# Editing a minibinder against a PTS transporter subunit

The target is the PTS mannose/fructose/sorbose transporter subunit IIB from Erysipelotrichaceae.

Target sequence: MQKVLISEIHQNREEETRMIRLLRIDERLIHGQVATTWTRQLGVNAIVVANDEAADNELVTMTLRMAAPPGIRVAVKNLRGAVNLLNDKRIADMKILIVADKPKDALELVRQVPGIPSVNIGNFGRVGDRHQRRSLTENFSASEEELEQLREMAELVRCEVQVLPTLPKRDLKQFL

Starting binder: PSRMKKFAARLWLKIQRGEIPPEDITEETVKERISNHFPGEFTEEELDRKAKKLYPATMEYIKWLKKN

The predicted pose of the binder on its target:
Amino acid sequence: MQKVLISEIHQNREEETRMIRLLRIDERLIHGQVATTWTRQLGVNAIVVANDEAADNELVTMTLRMAAPPGIRVAVKNLRGAVNLLNDKRIADMKILIVADKPKDALELVRQVPGIPSVNIGNFGRVGDRHQRRSLTENFSASEEELEQLREMAELVRCEVQVLPTLPKRDLKQFL
Amino acid sequence: PSRMKKFAARLWLKIQRGEIPPEDITEETVKERISNHFPGEFTEEELDRKAKKLYPATMEYIKWLKKN
């Protein structure tokens, strides 16, 4: 009994001090009240956007910085740069939300960045070639290639479907 | 960053937030928005050049928002 209580207290303390609080997949990266709600719920002080196209476009980067809530630092990096930053010990005291816009990039982050506690699936796959995509929820659809990436990711880390923190969490494996 | 870049980023943020429908974005409406934000600062020729540059970039941004 007492060993279990001490273990639970120790585990809760590690969760509160963890640098990376979540990796979120969201096709819009940082947008609207969804970003504000998630940053508040997670208690983060920084967002790392891992996206090659966004990092290569000054206006997109500036727009993403403006989209973040006040007091939240934003780093927009290409995928390799995000991996390098997230492995840098000099930022270990930051509290970070990582955002990617597609399963391929999220899977690479999970493989290359230690300490990602879970992956959150937000809005993804609503636009484009619908005939090649399977609708998993009203906000989430995926191609066969993306489903394979999600299956692989779910074997590596806990994955949950949840657009807003106030909604029920649903295990991604239930949709795969 | 220049005042024009800040204007462009704010325009794109409004589009991302849904405050401006993408169908309302044309070269002429972009020109009008530039003129209204910088009253008296640019000639018609300067406004034309700025709109001709910003409009295609804005349409590429809209396309990027809808990818996936």
């Amino acid at each position: 009994m007492q060993k279990v209580l001490i273990s639970e207290i120790h585990q809760n303390r590690e969760e509160e001090t963890r640098m990376i609080r979540l990796l979120r997949i969201d096709e819009r990266l940082i947008h609207g009240q969804v970003a504000t709600t998630w940053t508040r719920q997670l208690g983060v002080n920084a967002i790392v956007v891992a996206n090659d196209e966004a990092a290569d476009n000054e206006l997109v980067t500036m727009t993403l910085r403006m989209a973040a809530p006040p007091g939240i630092r934003v780093a927009v990096k290409n995928l390799r740069g995000a991996v390098n930053l997230l492995n840098d010990k000099r930022i270990a005291d930051m509290k970070i939300l990582i955002v990617a816009d597609k399963p391929k990039d999220a899977l690479e982050l999970v493989r290359q960045v230690p300490g990602i506690p879970s992956v959150n699936i937000g809005n993804f796959g609503r636009v484009g070639d619908r005939h090649q995509r399977r609708s998993l929820t009203e906000n989430f659809s995926a191609s066969e290639e993306e489903l394979e990436q999600l299956r692989e990711m779910a074997e590596l880390v806990r994955c949950e479907v949840q657009v807003l923190p106030t909604l029920p969490k649903r295990d991604l494996k239930q949709f795969l | 960053p220049s005042r024009m870049k800040k204007f462009a980023a704010r325009l794109w943020l409004k589009i991302q937030r849904g405050e401006i429908p993408p169908e309302d974005i044309t070269e002429e409406t972009v020109k009008e928005r530039i003129s209204n934000h910088f009253p008296g600062e640019f000639t018609e020729e300067e406004l034309d050049r700025k709109a001709k540059k910003l409009y295609p970039a804005t349409m590429e941004y809209i396309k990027w928002l809808k990818k996936n």

All structures and binding outcomes here are computed, and none has been measured.

## Step 1

Binder Arg17, in helix 1, only grazes target Met66. What does reversing its charge with p.Arg17Glu do?

Result: Predicted affinity rises, and this design becomes the parent. Glu17 lies lightly against target Arg28 and Gly32, so a negative charge probably suits the neighbourhood of that arginine.

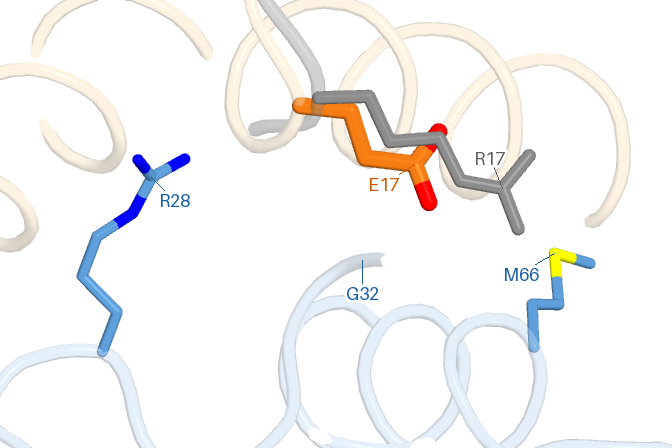
Close-up of p.Arg17Glu with target Arg28, Gly32 and Met66 (old side chain gray, new orange, target residues blue). The close-ups each come from a single predicted structure, whose polar contacts are dashed; the discussion ignores those that don't recur across predictions.

## Step 2

Binder Lys5, in helix 1, rests on target Glu58, Leu59 and Met62, forming a salt bridge with the glutamate. How does p.Lys5Arg fare alongside the reversal p.Glu17Arg?

Result: The pair comes out far behind in the prediction. Arg5 keeps the bridge but leaves target Leu59, while Arg17 brings positive charge near target Arg28. Either could contribute.

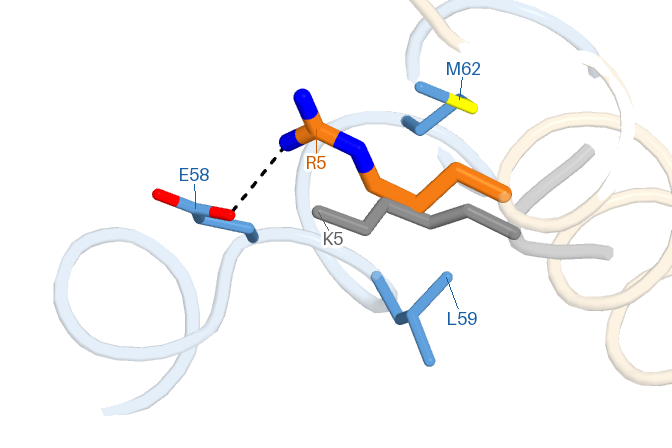
p.Lys5Arg with target Glu58, Leu59 and Met62.

## Step 3

Binder Gln16, in helix 1, hydrogen-bonds to target Arg28 and Ile30 and touches His31. Binder Lys67, in the tail, pairs with target Asp101. What follows from p.Gln16Lys with p.Lys67Arg?

Result: Together they are expected to help, and both carry forward. Lys16 bonds to the backbone of target Arg28 and Ile30, despite the arginine's like charge. Arg67 keeps the salt bridge and also bonds to the backbone of target Glu27. The added hydrogen bonds may explain the gain.

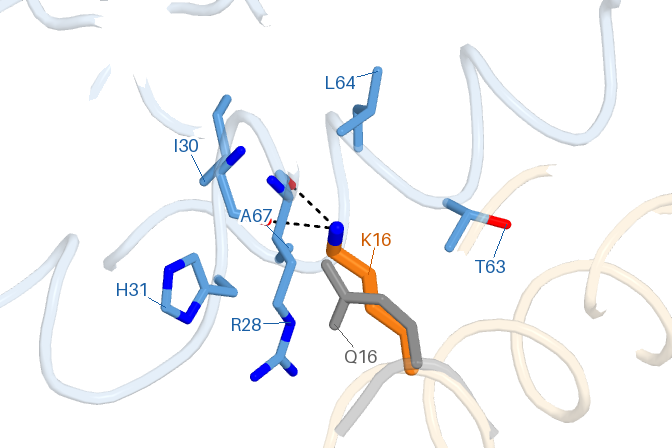
p.Gln16Lys with target Arg28, Ile30 and His31.

## Step 4

Binder Trp12, in helix 1, lies against target Leu59 and Val60. What happens with the smaller ring of p.Trp12Phe?

Result: Predicted affinity falls, so the parent stays. Phe12 trades target Val60 for Thr63, and binder Asn68 loses its bond to the backbone of target Asp101. In this setting, the smaller ring may cover the nonpolar patch less well.

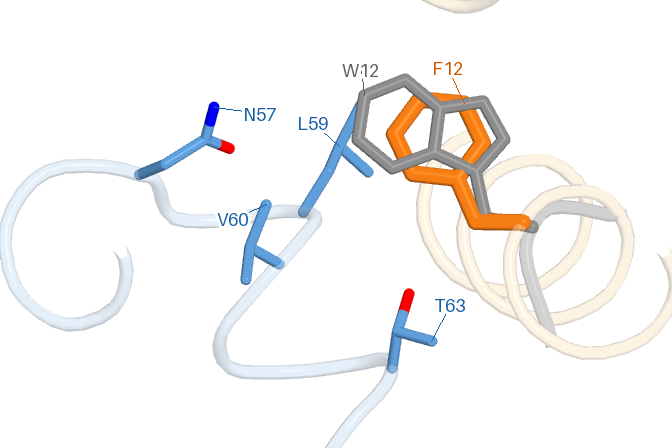
p.Trp12Phe with target Leu59, Val60 and Thr63.

## Step 5

Binder Ala8 meets target Leu59, while binder Leu13 covers target Thr63, Met66 and Ala67. Binder Lys66 grazes target Val127, beside the salt-bridging Arg67. How do p.Ala8Val, p.Leu13Ile, p.Lys66Ile and p.Arg67Gly fare?

Result: The set is expected to hurt badly. Val8 and Ile13 keep the same partners, and Ile66 gains a backbone bond with target Gly128. Gly67, however, gives up target Glu27 and Asp101, and neighbouring Asn68 loses contacts too. A loosened tail is a plausible cause.

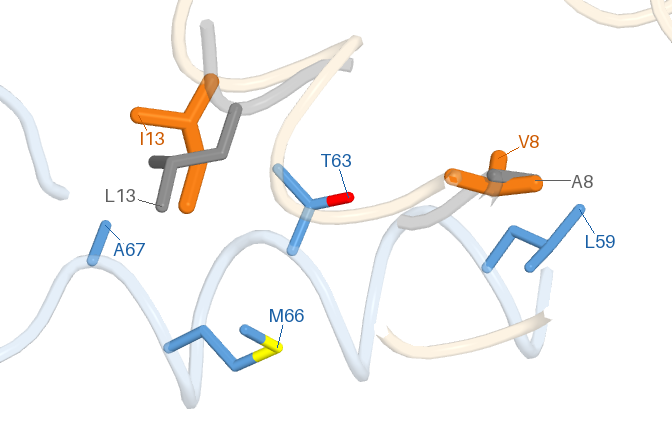
p.Leu13Ile and p.Ala8Val with target Leu59, Thr63, Met66 and Ala67.

## Step 6

Binder Thr29 in helix 2, and Ala57 and Glu60 in helix 3, have no lasting target contact. What if p.Thr29Ser, p.Ala57Gln and p.Glu60Lys accompany p.Trp12Phe, at the ring touching target Leu59 and Val60?

Result: This design comes out ahead in the prediction and becomes the parent. Phe12 sits as in step 4, Gln57 brushes target Leu59, and Ser29 and Lys60 stay clear. Since Phe12 alone fared worse, its companions collectively make the difference, though the contacts hardly explain how.

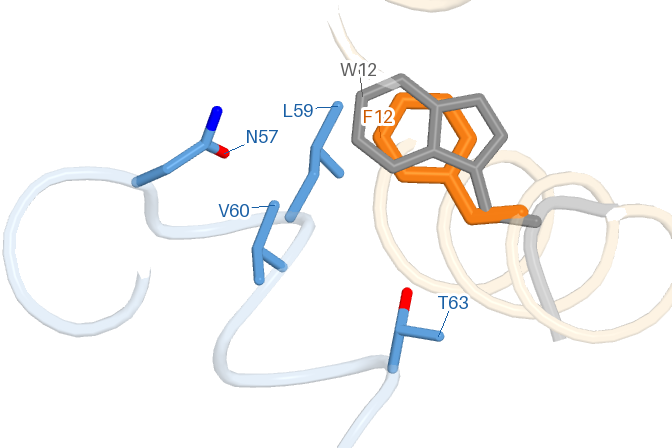
p.Trp12Phe with target Leu59, Val60 and Thr63.

## Step 7

Binder Glu17 skims target Arg28, His31 and Gly32, while binder Arg67 holds target Glu27 and Asp101. What do p.Glu17Trp and p.Arg67Lys bring?

Result: Predicted affinity falls sharply. Trp17 settles against target His31 and Gly32, Lys67 switches to target Glu53, and helix 1 sheds several contacts. The new ring and salt bridge apparently fail to repay these losses.

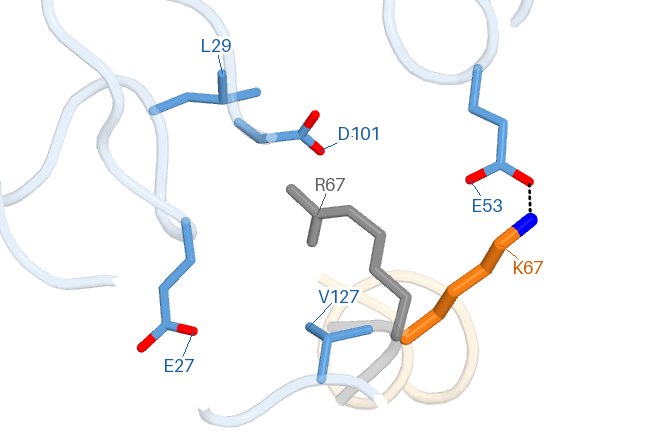
p.Arg67Lys with target Glu27, Glu53 and Asp101.

## Step 8

Binder Leu13 covers target Thr63, Met66 and Ala67, and binder Arg67 pairs with target Asp101. Where do p.Leu13Met and p.Arg67Phe lead?

Result: They land far behind the parent in the prediction. Met13 lets go of target Thr63, and Phe67 finds no stable partner. An uncharged ring cannot replace the salt bridge, which likely contributes.

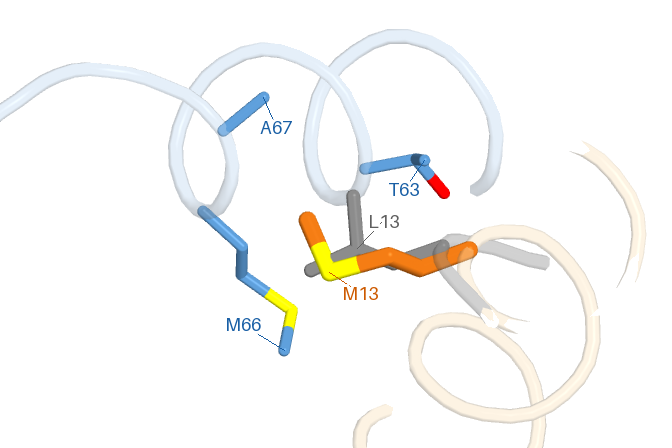
p.Leu13Met with target Thr63, Met66 and Ala67.

## Step 9

Binder Lys5 pairs with target Glu58. Binder Trp64, in helix 3, spans target Leu29, Glu53, Ala54 and Val60. What is the effect of p.Lys5Val with p.Trp64Arg?

Result: Predicted affinity falls steeply. Val5 cannot form a salt bridge. Arg64 makes one with target Glu53 but abandons the ring's nonpolar partners, and binder Arg67 loses target Asp101. One new charge pair seems poor compensation.

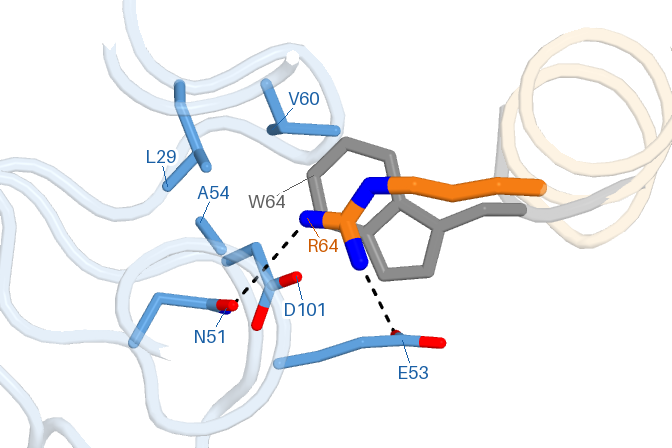
p.Trp64Arg with target Leu29, Glu53, Ala54 and Val60.

## Step 10

Binder Ala9 and Leu13 share the target helix surface from Met62 to Ala67. In helix 3, Gln57 brushes target Leu59 and Tyr61 rests on target Val60. What about p.Ala9Thr, p.Leu13Met, p.Gln57Asn and p.Tyr61Phe?

Result: The combination is expected to hurt greatly, and no reliable binding arrangement emerges. Branched threonine might crowd the space alanine fits, but no contacts are available to confirm this.

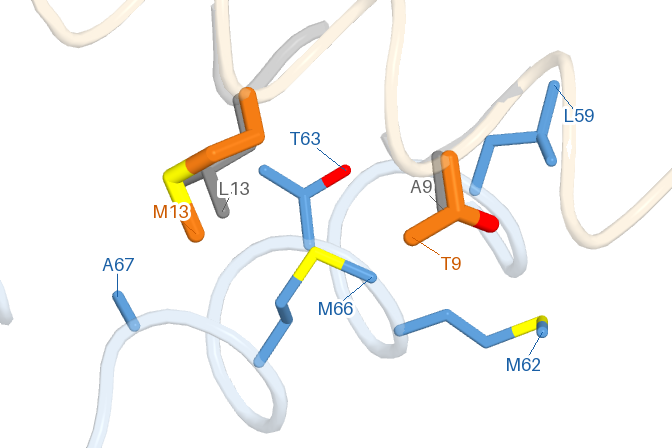
p.Ala9Thr and p.Leu13Met with target Met62, Thr63, Met66 and Ala67.

## Step 11

Binder Lys6, in helix 1, only skims target Met62 and Met66, while binder Leu13 lies on target Thr63, Met66 and Ala67. How do p.Lys6Ile and p.Leu13Met compare with the parent?

Result: They come out behind in the prediction. Ile6 grazes target Met62 and Met13 keeps leucine's partners. Binder Ala9 loses target Met66, hinting at a poorer helix fit, although binder Asn68 gains hydrogen bonds.

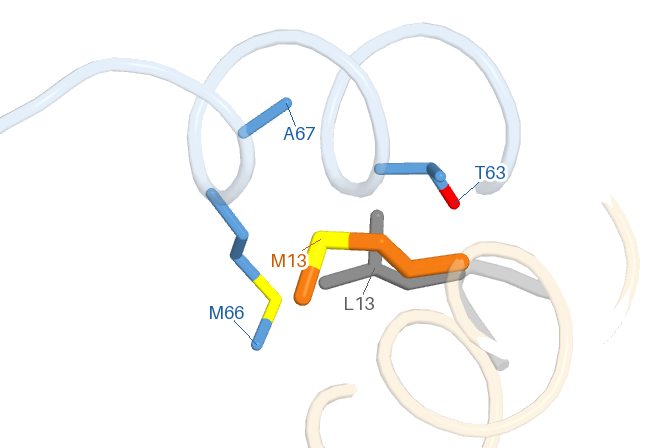
p.Leu13Met with target Thr63, Met66 and Ala67.

## Step 12

Binder Glu17 sits near target Arg28, and binder Tyr61 leans on target Val60. What do p.Glu17Arg and p.Tyr61Gln do?

Result: Predicted affinity falls a long way, and the binder's placement is uncertain. Arg17 undoes step 1, and polar glutamine is probably a poor substitute for a ring against valine.

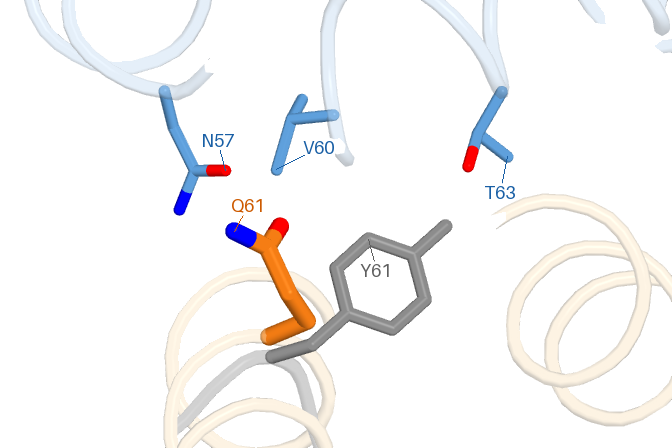
p.Tyr61Gln, overlaid on the parent's pose, with target Asn57, Val60 and Thr63.

## Step 13

Binder Phe12 and Leu13 flank target Thr63, binder Lys16 bonds to target Arg28 and Ile30, and binder Arg67 holds target Asp101. What comes of p.Phe12Val, p.Leu13Tyr, p.Lys16Asp and p.Arg67Leu?

Result: This variant is far behind in the prediction, with no dependable pose. Neither Asp16 nor Leu67 can donate side-chain hydrogen bonds, but with the nonpolar face also altered, the cause is unresolved.

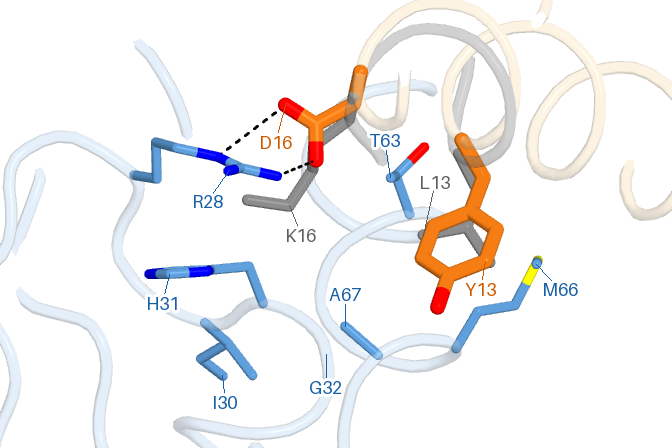
p.Lys16Asp and p.Leu13Tyr with target Arg28, Ile30, Thr63 and Met66.

## Step 14

Binder Pro1 touches target Met62. Along helix 1, Leu13 covers target Thr63, Met66 and Ala67, while Lys16 and Glu17 face the target's Arg28 loop. How do p.Pro1Ser, p.Leu13Ala, p.Lys16Ala and p.Glu17Tyr fare?

Result: They are expected to hurt severely. Ser1 loses contact, Ala13 scarcely reaches the target, and Ala16 keeps only its backbone bond. Tyr17 engages target His31 and Gly32, apparently too little to offset the trimmed side chains.

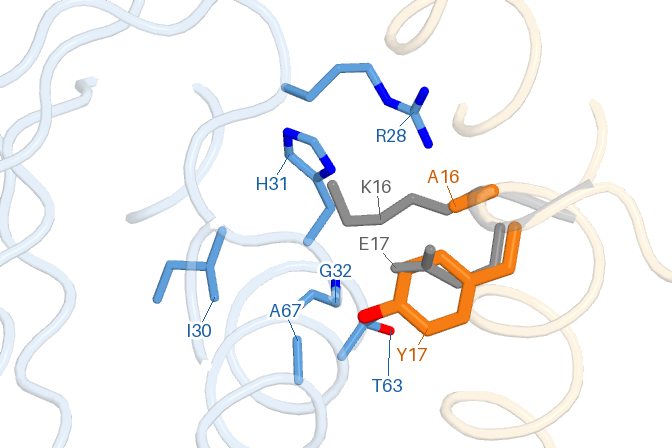
p.Glu17Tyr and p.Lys16Ala with target Arg28, Ile30, His31 and Gly32.

## Step 15

Binder Arg10, in helix 1, lies on target Met66, and binder Glu17 just reaches the target's Arg28 loop. What changes with p.Arg10Met and p.Glu17Asp?

Result: Predicted affinity falls. Met10 still meets target Met66, but Asp17 has no persistent contact. Aspartate may be too short, though the pair cannot be separated.

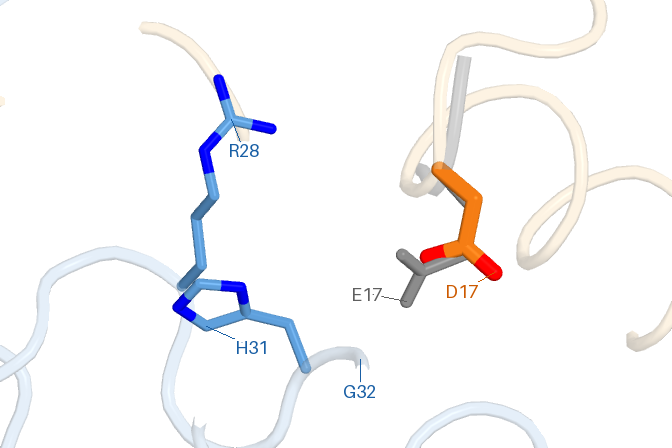
p.Glu17Asp with target Arg28, His31 and Gly32.

## Step 16

Binder Lys6 lightly touches target Met62 and Met66. What does p.Lys6Arg do?

Result: Predicted affinity is essentially unchanged, and the parent stays. Arg6 rests more fully on target Met66, a contact that seems to add little.

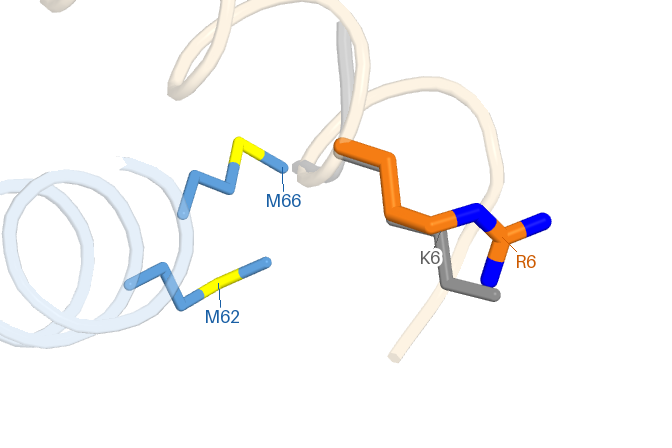
p.Lys6Arg with target Met62 and Met66.

## The final design

The step 6 design is best overall, far ahead of the start in the prediction and with a confidently modelled interface. It carries p.Trp12Phe, p.Gln16Lys, p.Arg17Glu, p.Thr29Ser, p.Ala57Gln, p.Glu60Lys and p.Lys67Arg.

Final binder: PSRMKKFAARLFLKIKEGEIPPEDITEESVKERISNHFPGEFTEEELDRKAKKLYPQTMKYIKWLKRN

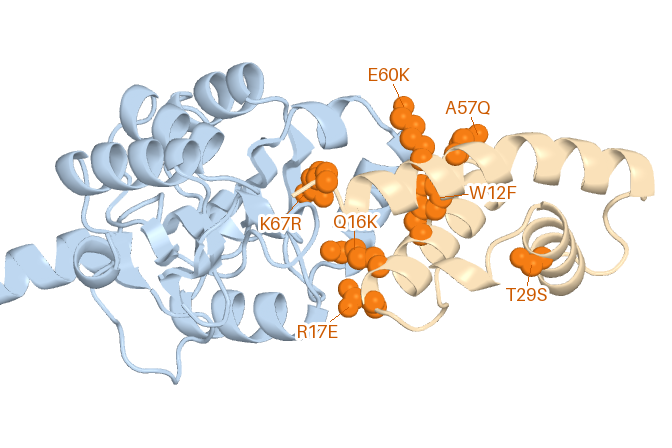
The whole final complex, with the target pale blue, the binder pale orange and the changed side chains as orange spheres.

## What this target wants

The predictions favor nonpolar cover for the target helix running from Leu59 to Ala67: small binder Ala8 and Ala9, leucine at 13, and aromatic rings at 12, 61 and 64. Phenylalanine at 12 is favored only alongside the other step 6 edits.

Around that patch, they favor binder Lys5 pairing with target Glu58, binder Lys16 donating bonds to the backbone of target Arg28 and Ile30, and binder Glu17 near target Arg28. In the tail, binder Arg67 links target Glu27 and Asp101, supported by neighbouring Asn68.

They disfavor arginine at binder position 17. Designs that replace Leu13, Tyr61, Trp64 or Arg67 also fall behind, although those edits always come with others, so their individual costs remain uncertain.